# Side-chain changes in a minibinder against an exosome subunit

The starting design is a 65-residue helical minibinder. Its target is an exosome subunit, or possibly one domain of it, from an unclassified member of the Methanosarcinaceae. All structures and outcomes here are model predictions, and none comes from an experiment.

Target sequence: MIHYIHFRVITHATEDLSGVLAALDFFLLPCLSPKDNLSELVETISVEGHFGNPMSVTTAELKRNSSCMKFSKLFQENITEEDRELLRSQMPERLDDDLNFYMRFSKQDAALGRLRLTDSSDAIFVKIKIETYPKCWEKAGLIVEELFG

Starting binder sequence: DEEFYEYLIELFQKGYANGLPVTLQDLREAKKELNKLPNKEEKKQFVESFEKRIEKRIAEIKKRQ

Predicted complex (target, then binder):
């Protein structure tokens, strides 16, 4: 079972925050549930980067079962076959011992309504927390494989 | 109550899926306006007015395609 989905994205000093938030909306708007706490769904904080340059870190979490199911639908409807196969091949390296599954997606493509996997450090970072009873990496892997469709 | 809010979410999701430039912040603002209304009838009228506006905008986008 997917327990929650965490999103993290950085807005650099040269970027417009509203544009980066629009990229994040690609993931959040289709997945909203009435039970999500809208006022606490998204948090943006100011931080200092290397050499003291100002940056913003925006985070969001989908904590409700219905919202996480909507994310699975969004993912399956938008992932390219190329990226799906890449994630399948990389699953063991992306699923850690705490049952977190990690992906990074292009900010630019998300702002255009496209879901594209990226290796860039400047990306929308996604962490999917999986729960199994008892805790079992192999069972969590099967749950991740179901997400791939 | 929650039923009006749920429908408001669905309207935003429909608008977004059909290319309207709606954002999460727009939804937050709409929720705040909905919650200021004192009774179910005014909340119903708000949501129905919003629905008509969304449907008109979607129709305008499709007409230009």
């Amino acid at each position: 079972m997917i327990h929650y989905i965490h999103f993290r994205v950085i807005t650099h000093a040269t970027e417009d925050l509203s544009g980066v938030l629009a990229a994040l909306d690609f993931f959040l708007l289709p997945c909203l549930s009435p039970k999500d706490n809208l006022s606490e769904l998204v948090e943006t904080i100011s931080v200092e980067g290397h050499f003291g340059n100002p940056m913003s870190v925006t985070t969001a979490e989908l904590k409700r079962n219905s919202s996480c199911m909507k994310f699975s639908k969004l993912f399956q409807e938008n992932i390219t076959e190329e990226d799906r196969e890449l994630l399948r091949s990389q699953m063991p390296e992306r699923l850690d011992d705490d049952l977190n599954f990690y992906m990074r997606f292009s900010k630019q493509d998300a702002a255009l309504g496209r879901l594209r996997l990226t290796d860039s450090s400047d990306a929308i970072f996604v962490k999917i927390k999986i729960e199994t009873y008892p805790k079992c990496w192999e069972k969590a892997g099967l749950i991740v494989e179901e997400l791939f469709g | 109550d929650e039923e009006f809010y749920e429908y408001l979410i669905e309207l935003f999701q429909k608008g977004y899926a059909n290319g309207l430039p709606v954002t999460l912040q727009d939804l937050r603002e709409a929720k705040k306006e909905l919650n200021k209304l004192p009774n179910k009838e005014e909340k119903k009228q708000f949501v129905e007015s919003f629905e008509k506006r969304i449907e008109k905008r979607i129709a305008e986008i499709k007409k230009r395609q």

The binder lays two helices across a largely nonpolar patch of the target. In helix 1, E2, Y5, E6 and I9 surround P34 in a target loop, and Y5 also reaches target L38. Binder Q13 hydrogen-bonds to the backbone of target L29 and L32 and touches P30, while binder Y16 covers target F26, L29 and P30.

In helix 2, binder L24 contacts target L32, L38 and L41, and its backbone hydrogen-bonds to target D25. Binder L27 and R28 rest against target L38, and R28 also hydrogen-bonds to that residue's backbone. All changes below are made in the binder.

## 1. E6N + I9F

Carrying E6N + I9F, the binder is predicted to attach less firmly. N6 stays against target P34, and the larger F9 extends from P34 to target L32 and S33. Binder L24 gains target L29, but binder Y5 loses target L38 and binder Q13 its nonpolar contact with target P30. The ring may displace helix 1, though neither change is tested alone. The starting design is retained.

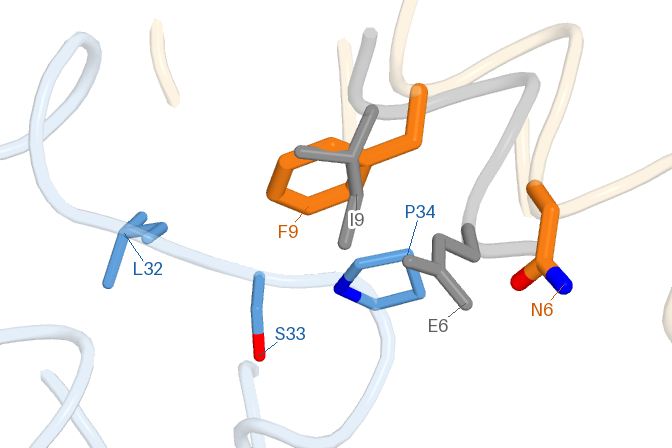
I9F and E6N near target L32, S33 and P34, with old side chains in gray, new ones in orange and target residues in blue. Throughout, dashed lines are the polar contacts of just the one model drawn; the text follows the consensus of the predictions, so the two can differ.

## 2. E2D + E6D

From what the model says, E2D + E6D likely diminishes binding. Both side chains keep their charge but shorten. D6 still meets target P34, whereas D2 and binder Y5 lose it. Binder L24 gains target L29. Thinner cover over the proline, or aspartate's poorer fit to a helix, could explain why the starting design stays ahead.

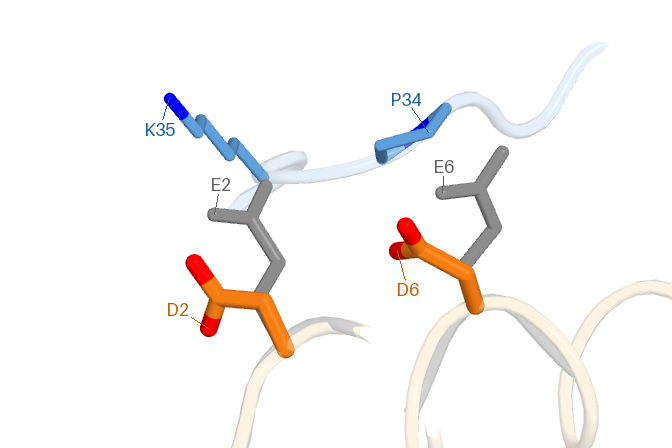
E6D and E2D beside target P34 and K35.

## 3. Y16L + K31Y

The model suggests that Y16L + K31Y leaves affinity far lower than before. L16 keeps target L29 and P30 but loses F26, while Y31 settles against target L38, which the lysine only grazed. Binder I9 gains target L32 and S33, yet binder Y5 loses target P34 and L38, and binder Q13 its hydrogen bond to target L32. Helix 1 appears to sit differently, perhaps for want of the ring at position 16.

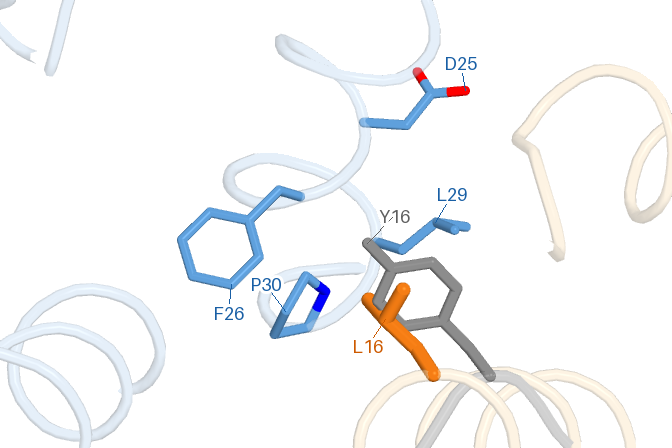
Y16L with target D25, F26, L29 and P30.

## 4. Y5N + Q13L

Y5N + Q13L is expected to make the binder bind much worse. The model cannot place this design reliably, so its contacts are unknown. Asparagine lacks the ring that spanned target P34 and L38, and a leucine side chain cannot hydrogen-bond to the backbone of target L29 and L32. Either loss could be responsible.

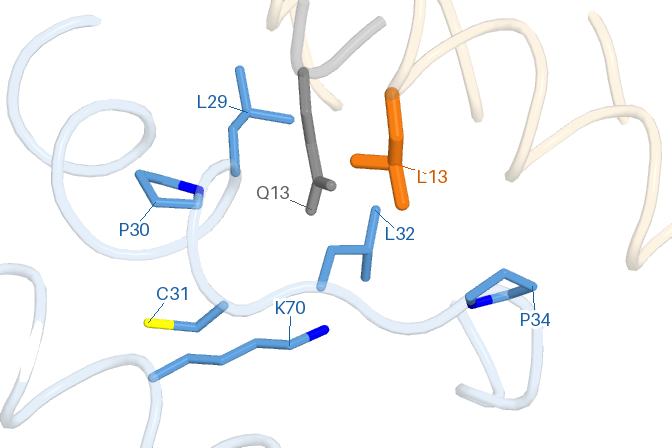
Q13L beside target L29 to L32, P34 and K70.

## 5. E6Q + L24A

With E6Q + L24A, predicted attachment is much less firm, and the binder's position becomes uncertain. Glutamine keeps the length of the glutamate beside target P34, whereas alanine removes most of the side chain that met target L32, L38 and L41. An underfilled hydrophobic patch is the likelier cause, although the changes are not separated.

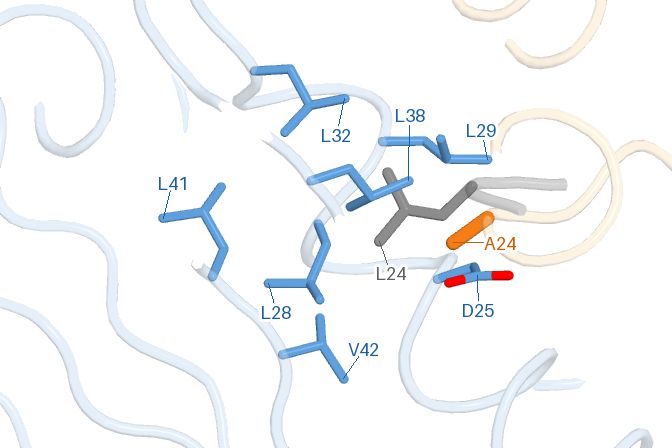
L24A among target D25, L28, L29, L32, L38, L41 and V42.

## 6. L24Q + L27P

According to the model, L24Q + L27P likely diminishes binding sharply, and no dependable complex emerges. Q24 offers a polar amide to the target's leucines. P27 replaces a contact with target L38 and, lacking a backbone NH, may also distort helix 2.

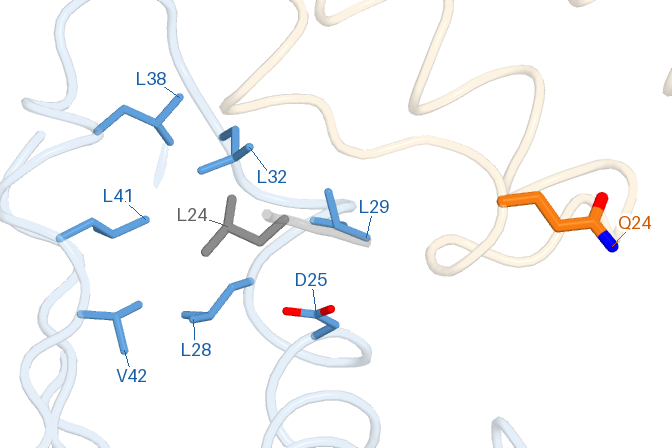
L24Q overlaid on the earlier pose, near target D25, L29, L32, L38 and L41.

## 7. V22M + T23D

V22M + T23D leaves modelled affinity lower than before. Both positions lie in the binder's loop and remain marginal, with 22 skimming target L29 and 23 skimming target D25 and L29. Binder L24 loses target L32. Repulsion between binder D23 and target D25 is plausible, but the contacts do not settle the cause.

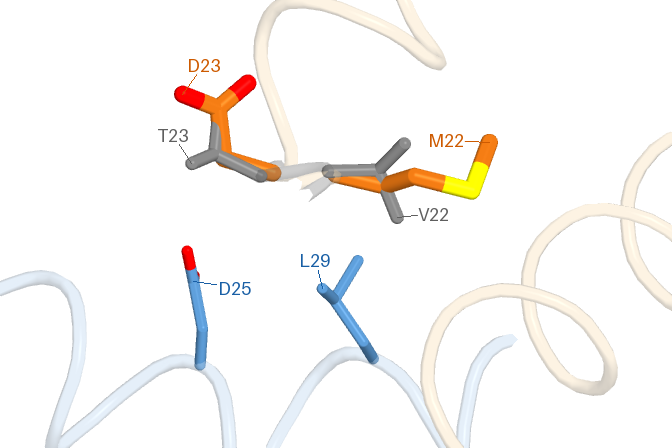
T23D and V22M near target D25 and L29.

## 8. V22F + L24R

V22F + L24R makes for a much worse binder in the prediction, with no well-defined placement. F22 adds bulk where valine only brushed target L29. R24 brings a long, charged side chain to the position facing target L32, L38 and L41, which probably disturbs their nonpolar contact with the binder.

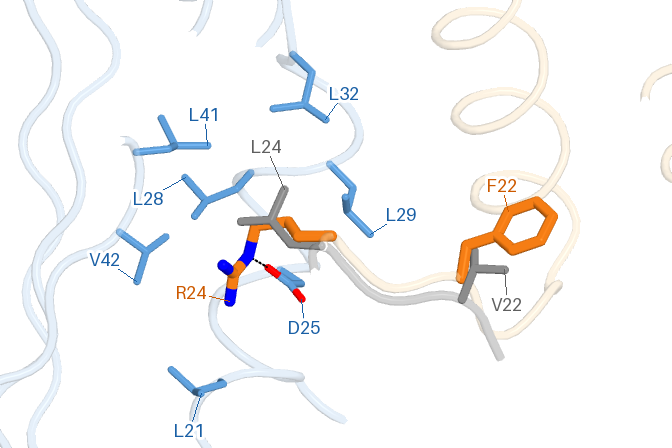
L24R and V22F near target D25, L28, L29, L32 and L41.

## 9. L24R + R28V

Carrying L24R + R28V, the binder is expected to attach far less firmly. R24 forms a salt bridge with target D25 and touches L38 and V42, but gives up L32, L41 and the backbone hydrogen bond to D25. V28 keeps contact with target L38 without arginine's hydrogen bond, and binder Y5 loses target L38. The salt bridge apparently cannot offset these losses.

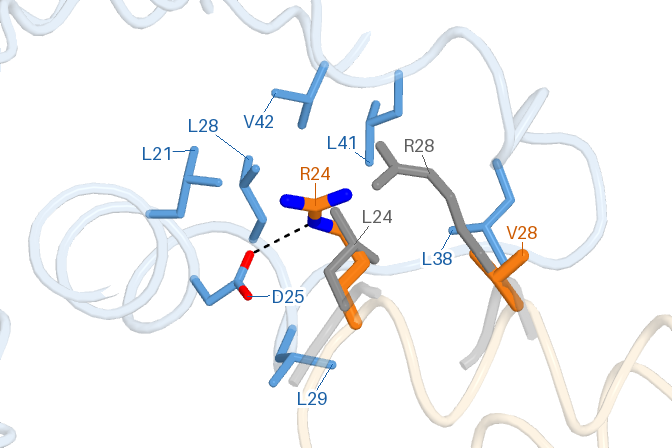
L24R and R28V with target D25, L38, L41 and V42.

## 10. I9M + L24R

The model indicates that I9M + L24R likely weakens binding greatly, and it finds no trustworthy arrangement. M9 keeps a nonpolar side chain at the position facing target P34. R24 has now accompanied a large predicted loss with three different partners, which points to the arginine as the main liability.

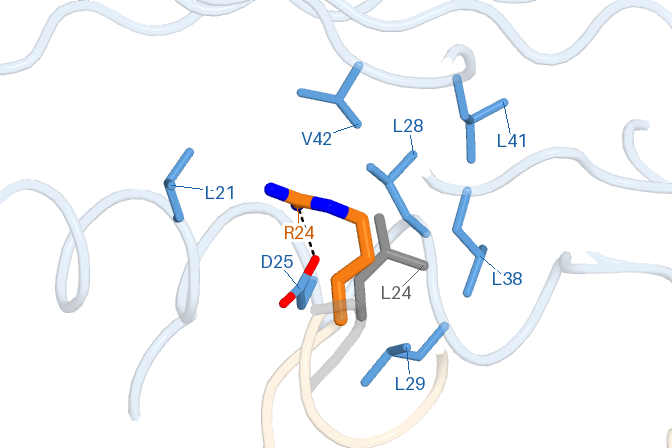
L24R among target L21, D25, L28, L29, L38, L41 and V42.

## 11. V22R + L27K

The model puts affinity far lower after V22R + L27K and leaves the docking unresolved. Both changes swap hydrophobic residues for positive ones, at the fringe of target L29 and against target L38 respectively. Burying K27 would be costly, and either change might also disturb the binder's own fold.

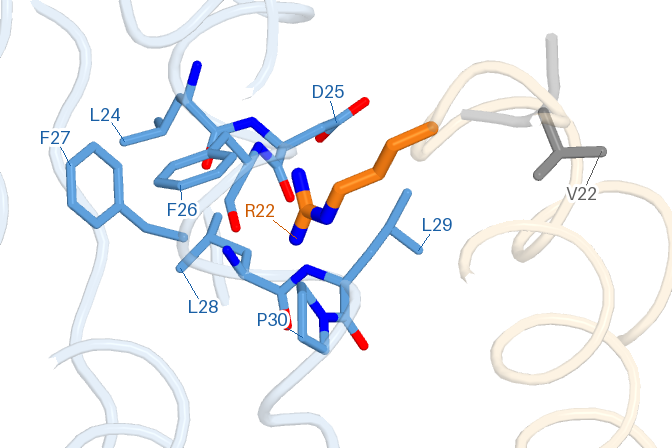
V22R overlaid on the earlier pose, beside target residues L24 to P30.

## 12. I9W + L27D

I9W + L27D is predicted to make the binder bind far worse, again without a reliable position. Tryptophan may be too bulky for the space beside target P34, and aspartate puts a short, charged group where leucine met target L38. The starting design remains the best design so far.

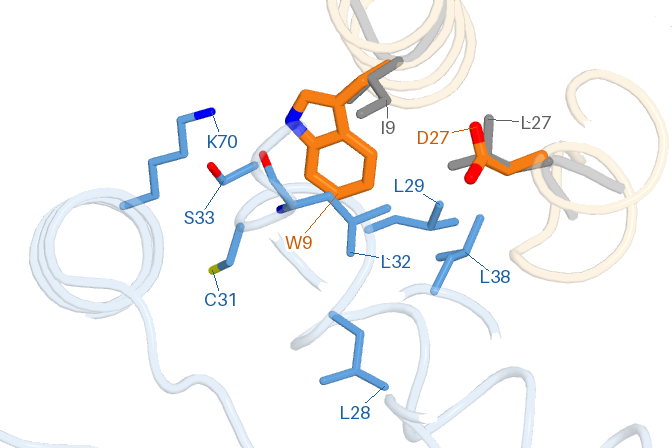
I9W and L27D overlaid on the earlier pose, near target L29, L32, S33 and L38.

## 13. L24V + D26S

With L24V + D26S, the binder is predicted to attach more firmly. V24 keeps the backbone hydrogen bond to target D25, and its contacts move from target L32, L38 and L41 to D25, L28 and L29. Binder I9 gains target L32.

Valine is compact but still hydrophobic and may let the helices seat better. Position 26 makes no lasting target contact before or after, although removing its negative charge could help near the acidic target D25. Both changes are carried forward.

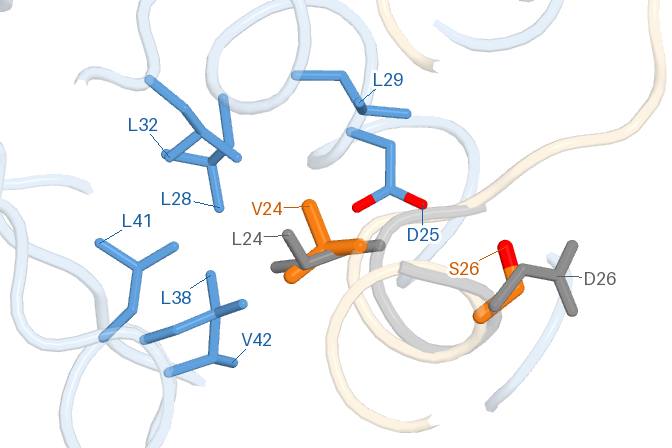
L24V and D26S near target D25, L28, L29, L32, L38 and L41.

## 14. I9Q + Y16F

From the model's output, I9Q + Y16F likely diminishes binding severely, and the complex is too uncertain to yield contacts. In the best design so far, I9 lies along target L32, S33 and P34, and Y16 hydrogen-bonds to the backbone of target F26. Q9 makes the first site polar, while F16 keeps the ring but lacks the hydroxyl. Either could matter, and neither is kept.

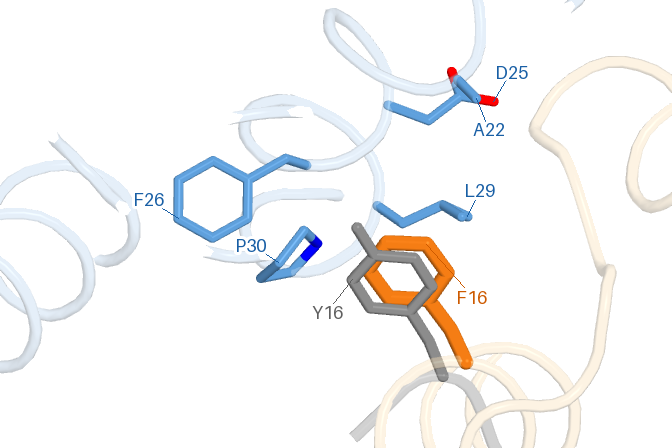
Y16F with target A22, D25, F26, L29 and P30.

## 15. I9M + T23S

The model suggests that I9M + T23S leaves affinity higher than before. M9 retains target L32, S33 and P34, and S23, like threonine, only skims target D25 and L29. Binder E2 loses target P34, and binder Q13 loses its contact and hydrogen bond with target P30.

These contacts do not explain the gain, though flexible methionine may follow the target loop better. The result supports blaming R24 in design 10. This becomes the best design so far.

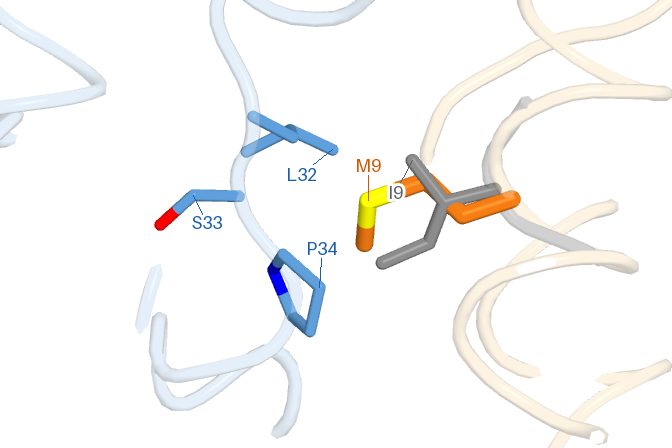
I9M against target L32, S33 and P34.

## 16. E2M + M9L

E2M + M9L makes the binder bind better in the prediction. E2 only grazed target K35, whereas M2 lies against target P34. L9 preserves the contacts with target L32, S33 and P34, and binder K31 now meets target L38. More nonpolar cover around the proline is a reasonable explanation, though the credit cannot be divided. Both changes are kept.

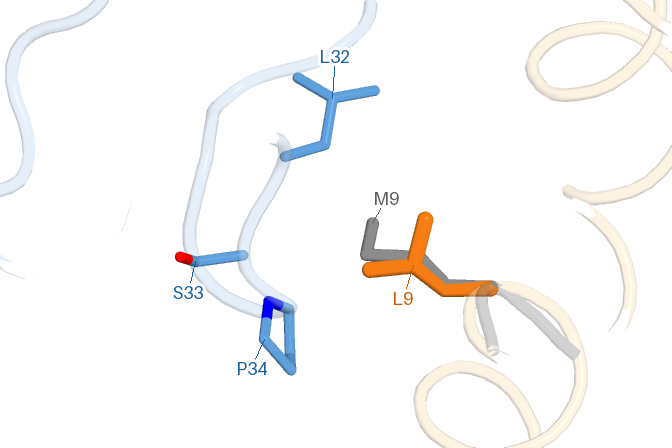
M9L against target L32, S33 and P34.

## 17. Q13K + L27S

Carrying Q13K + L27S, the binder is expected to attach much less firmly, and its placement is unreliable. Lysine can donate hydrogen bonds, but it is charged and lacks the amide geometry that engaged the backbone of target L29 and L32. Serine withdraws hydrophobic surface from target L38. Design 16 stays ahead.

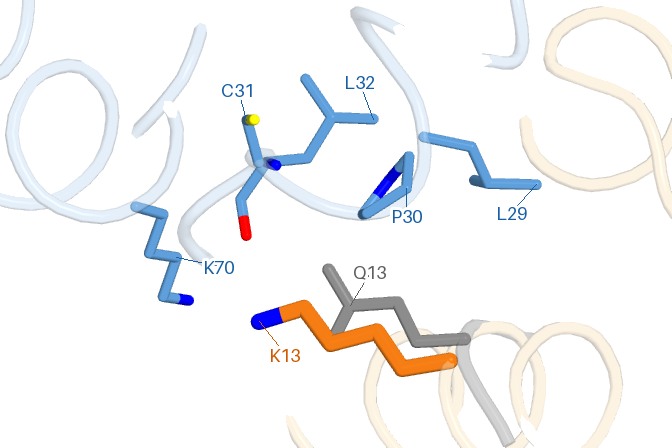
Q13K overlaid on the earlier pose, beside target L29 to L32 and K70.

## 18. S23Y + L27V

By the model's account, S23Y + L27V likely reduces binding greatly, with no settled binding mode. Y23 puts a large ring in the loop near target D25 and L29. V27 remains hydrophobic, but it is shorter and less suited to a helix than leucine and may fall short of target L38. Their separate effects are unknown.

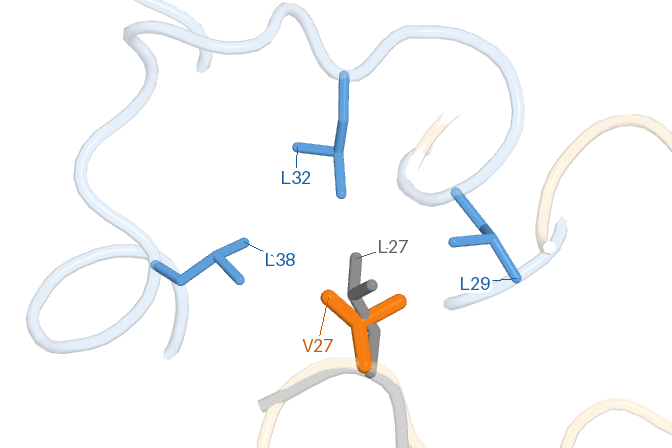
L27V overlaid on the earlier pose, near target L29, L32 and L38.

## What the predictions favor

The best design overall is design 16, which differs from the start by E2M + I9L + T23S + L24V + D26S. Its predicted binding is far better than the starting design's, and its interface is modelled with confidence.

Final binder sequence: DMEFYEYLLELFQKGYANGLPVSVQSLREAKKELNKLPNKEEKKQFVESFEKRIEKRIAEIKKRQ

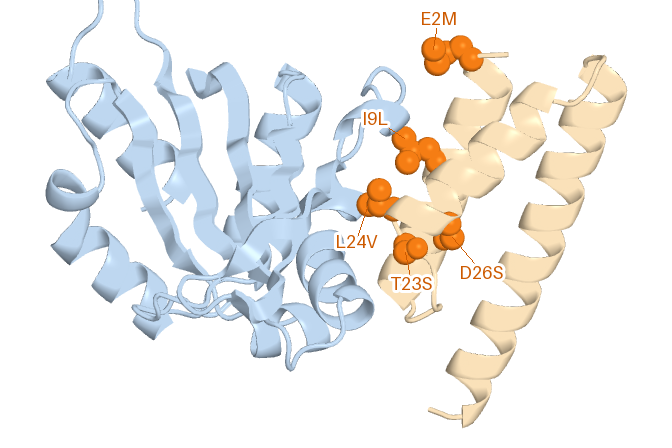
The whole final complex, with the target in pale blue, the binder in pale orange and side chains that differ from the start as orange spheres.

Because changes came in pairs, preferences at single positions are inferences. Around target L32, S33 and P34, the predictions favor leucine or methionine at binder position 9, with binder M2, Y5 and E6 flanking the proline. They also favor keeping binder Q13, whose amide engages the backbone of target L29 and L32, and binder Y16, which covers target F26, L29 and P30 and hydrogen-bonds to the F26 backbone.

In helix 2, they favor a compact hydrophobic residue, valine, at position 24, with its backbone bonded to target D25. Target L38 is held by binder Y5, L27, R28 and K31, with R28 supplying a hydrogen bond. Every design that replaces L27 is predicted to be far worse.

The predictions argue against alanine, glutamine or arginine at binder position 24, even when arginine gains a salt bridge. They also disfavor aromatic or polar residues at 9, and larger or charged replacements at loop positions 22 and 23. Overall, they favor closely fitted nonpolar side chains over the target's leucines and prolines, with polar groups placed to meet its exposed backbone.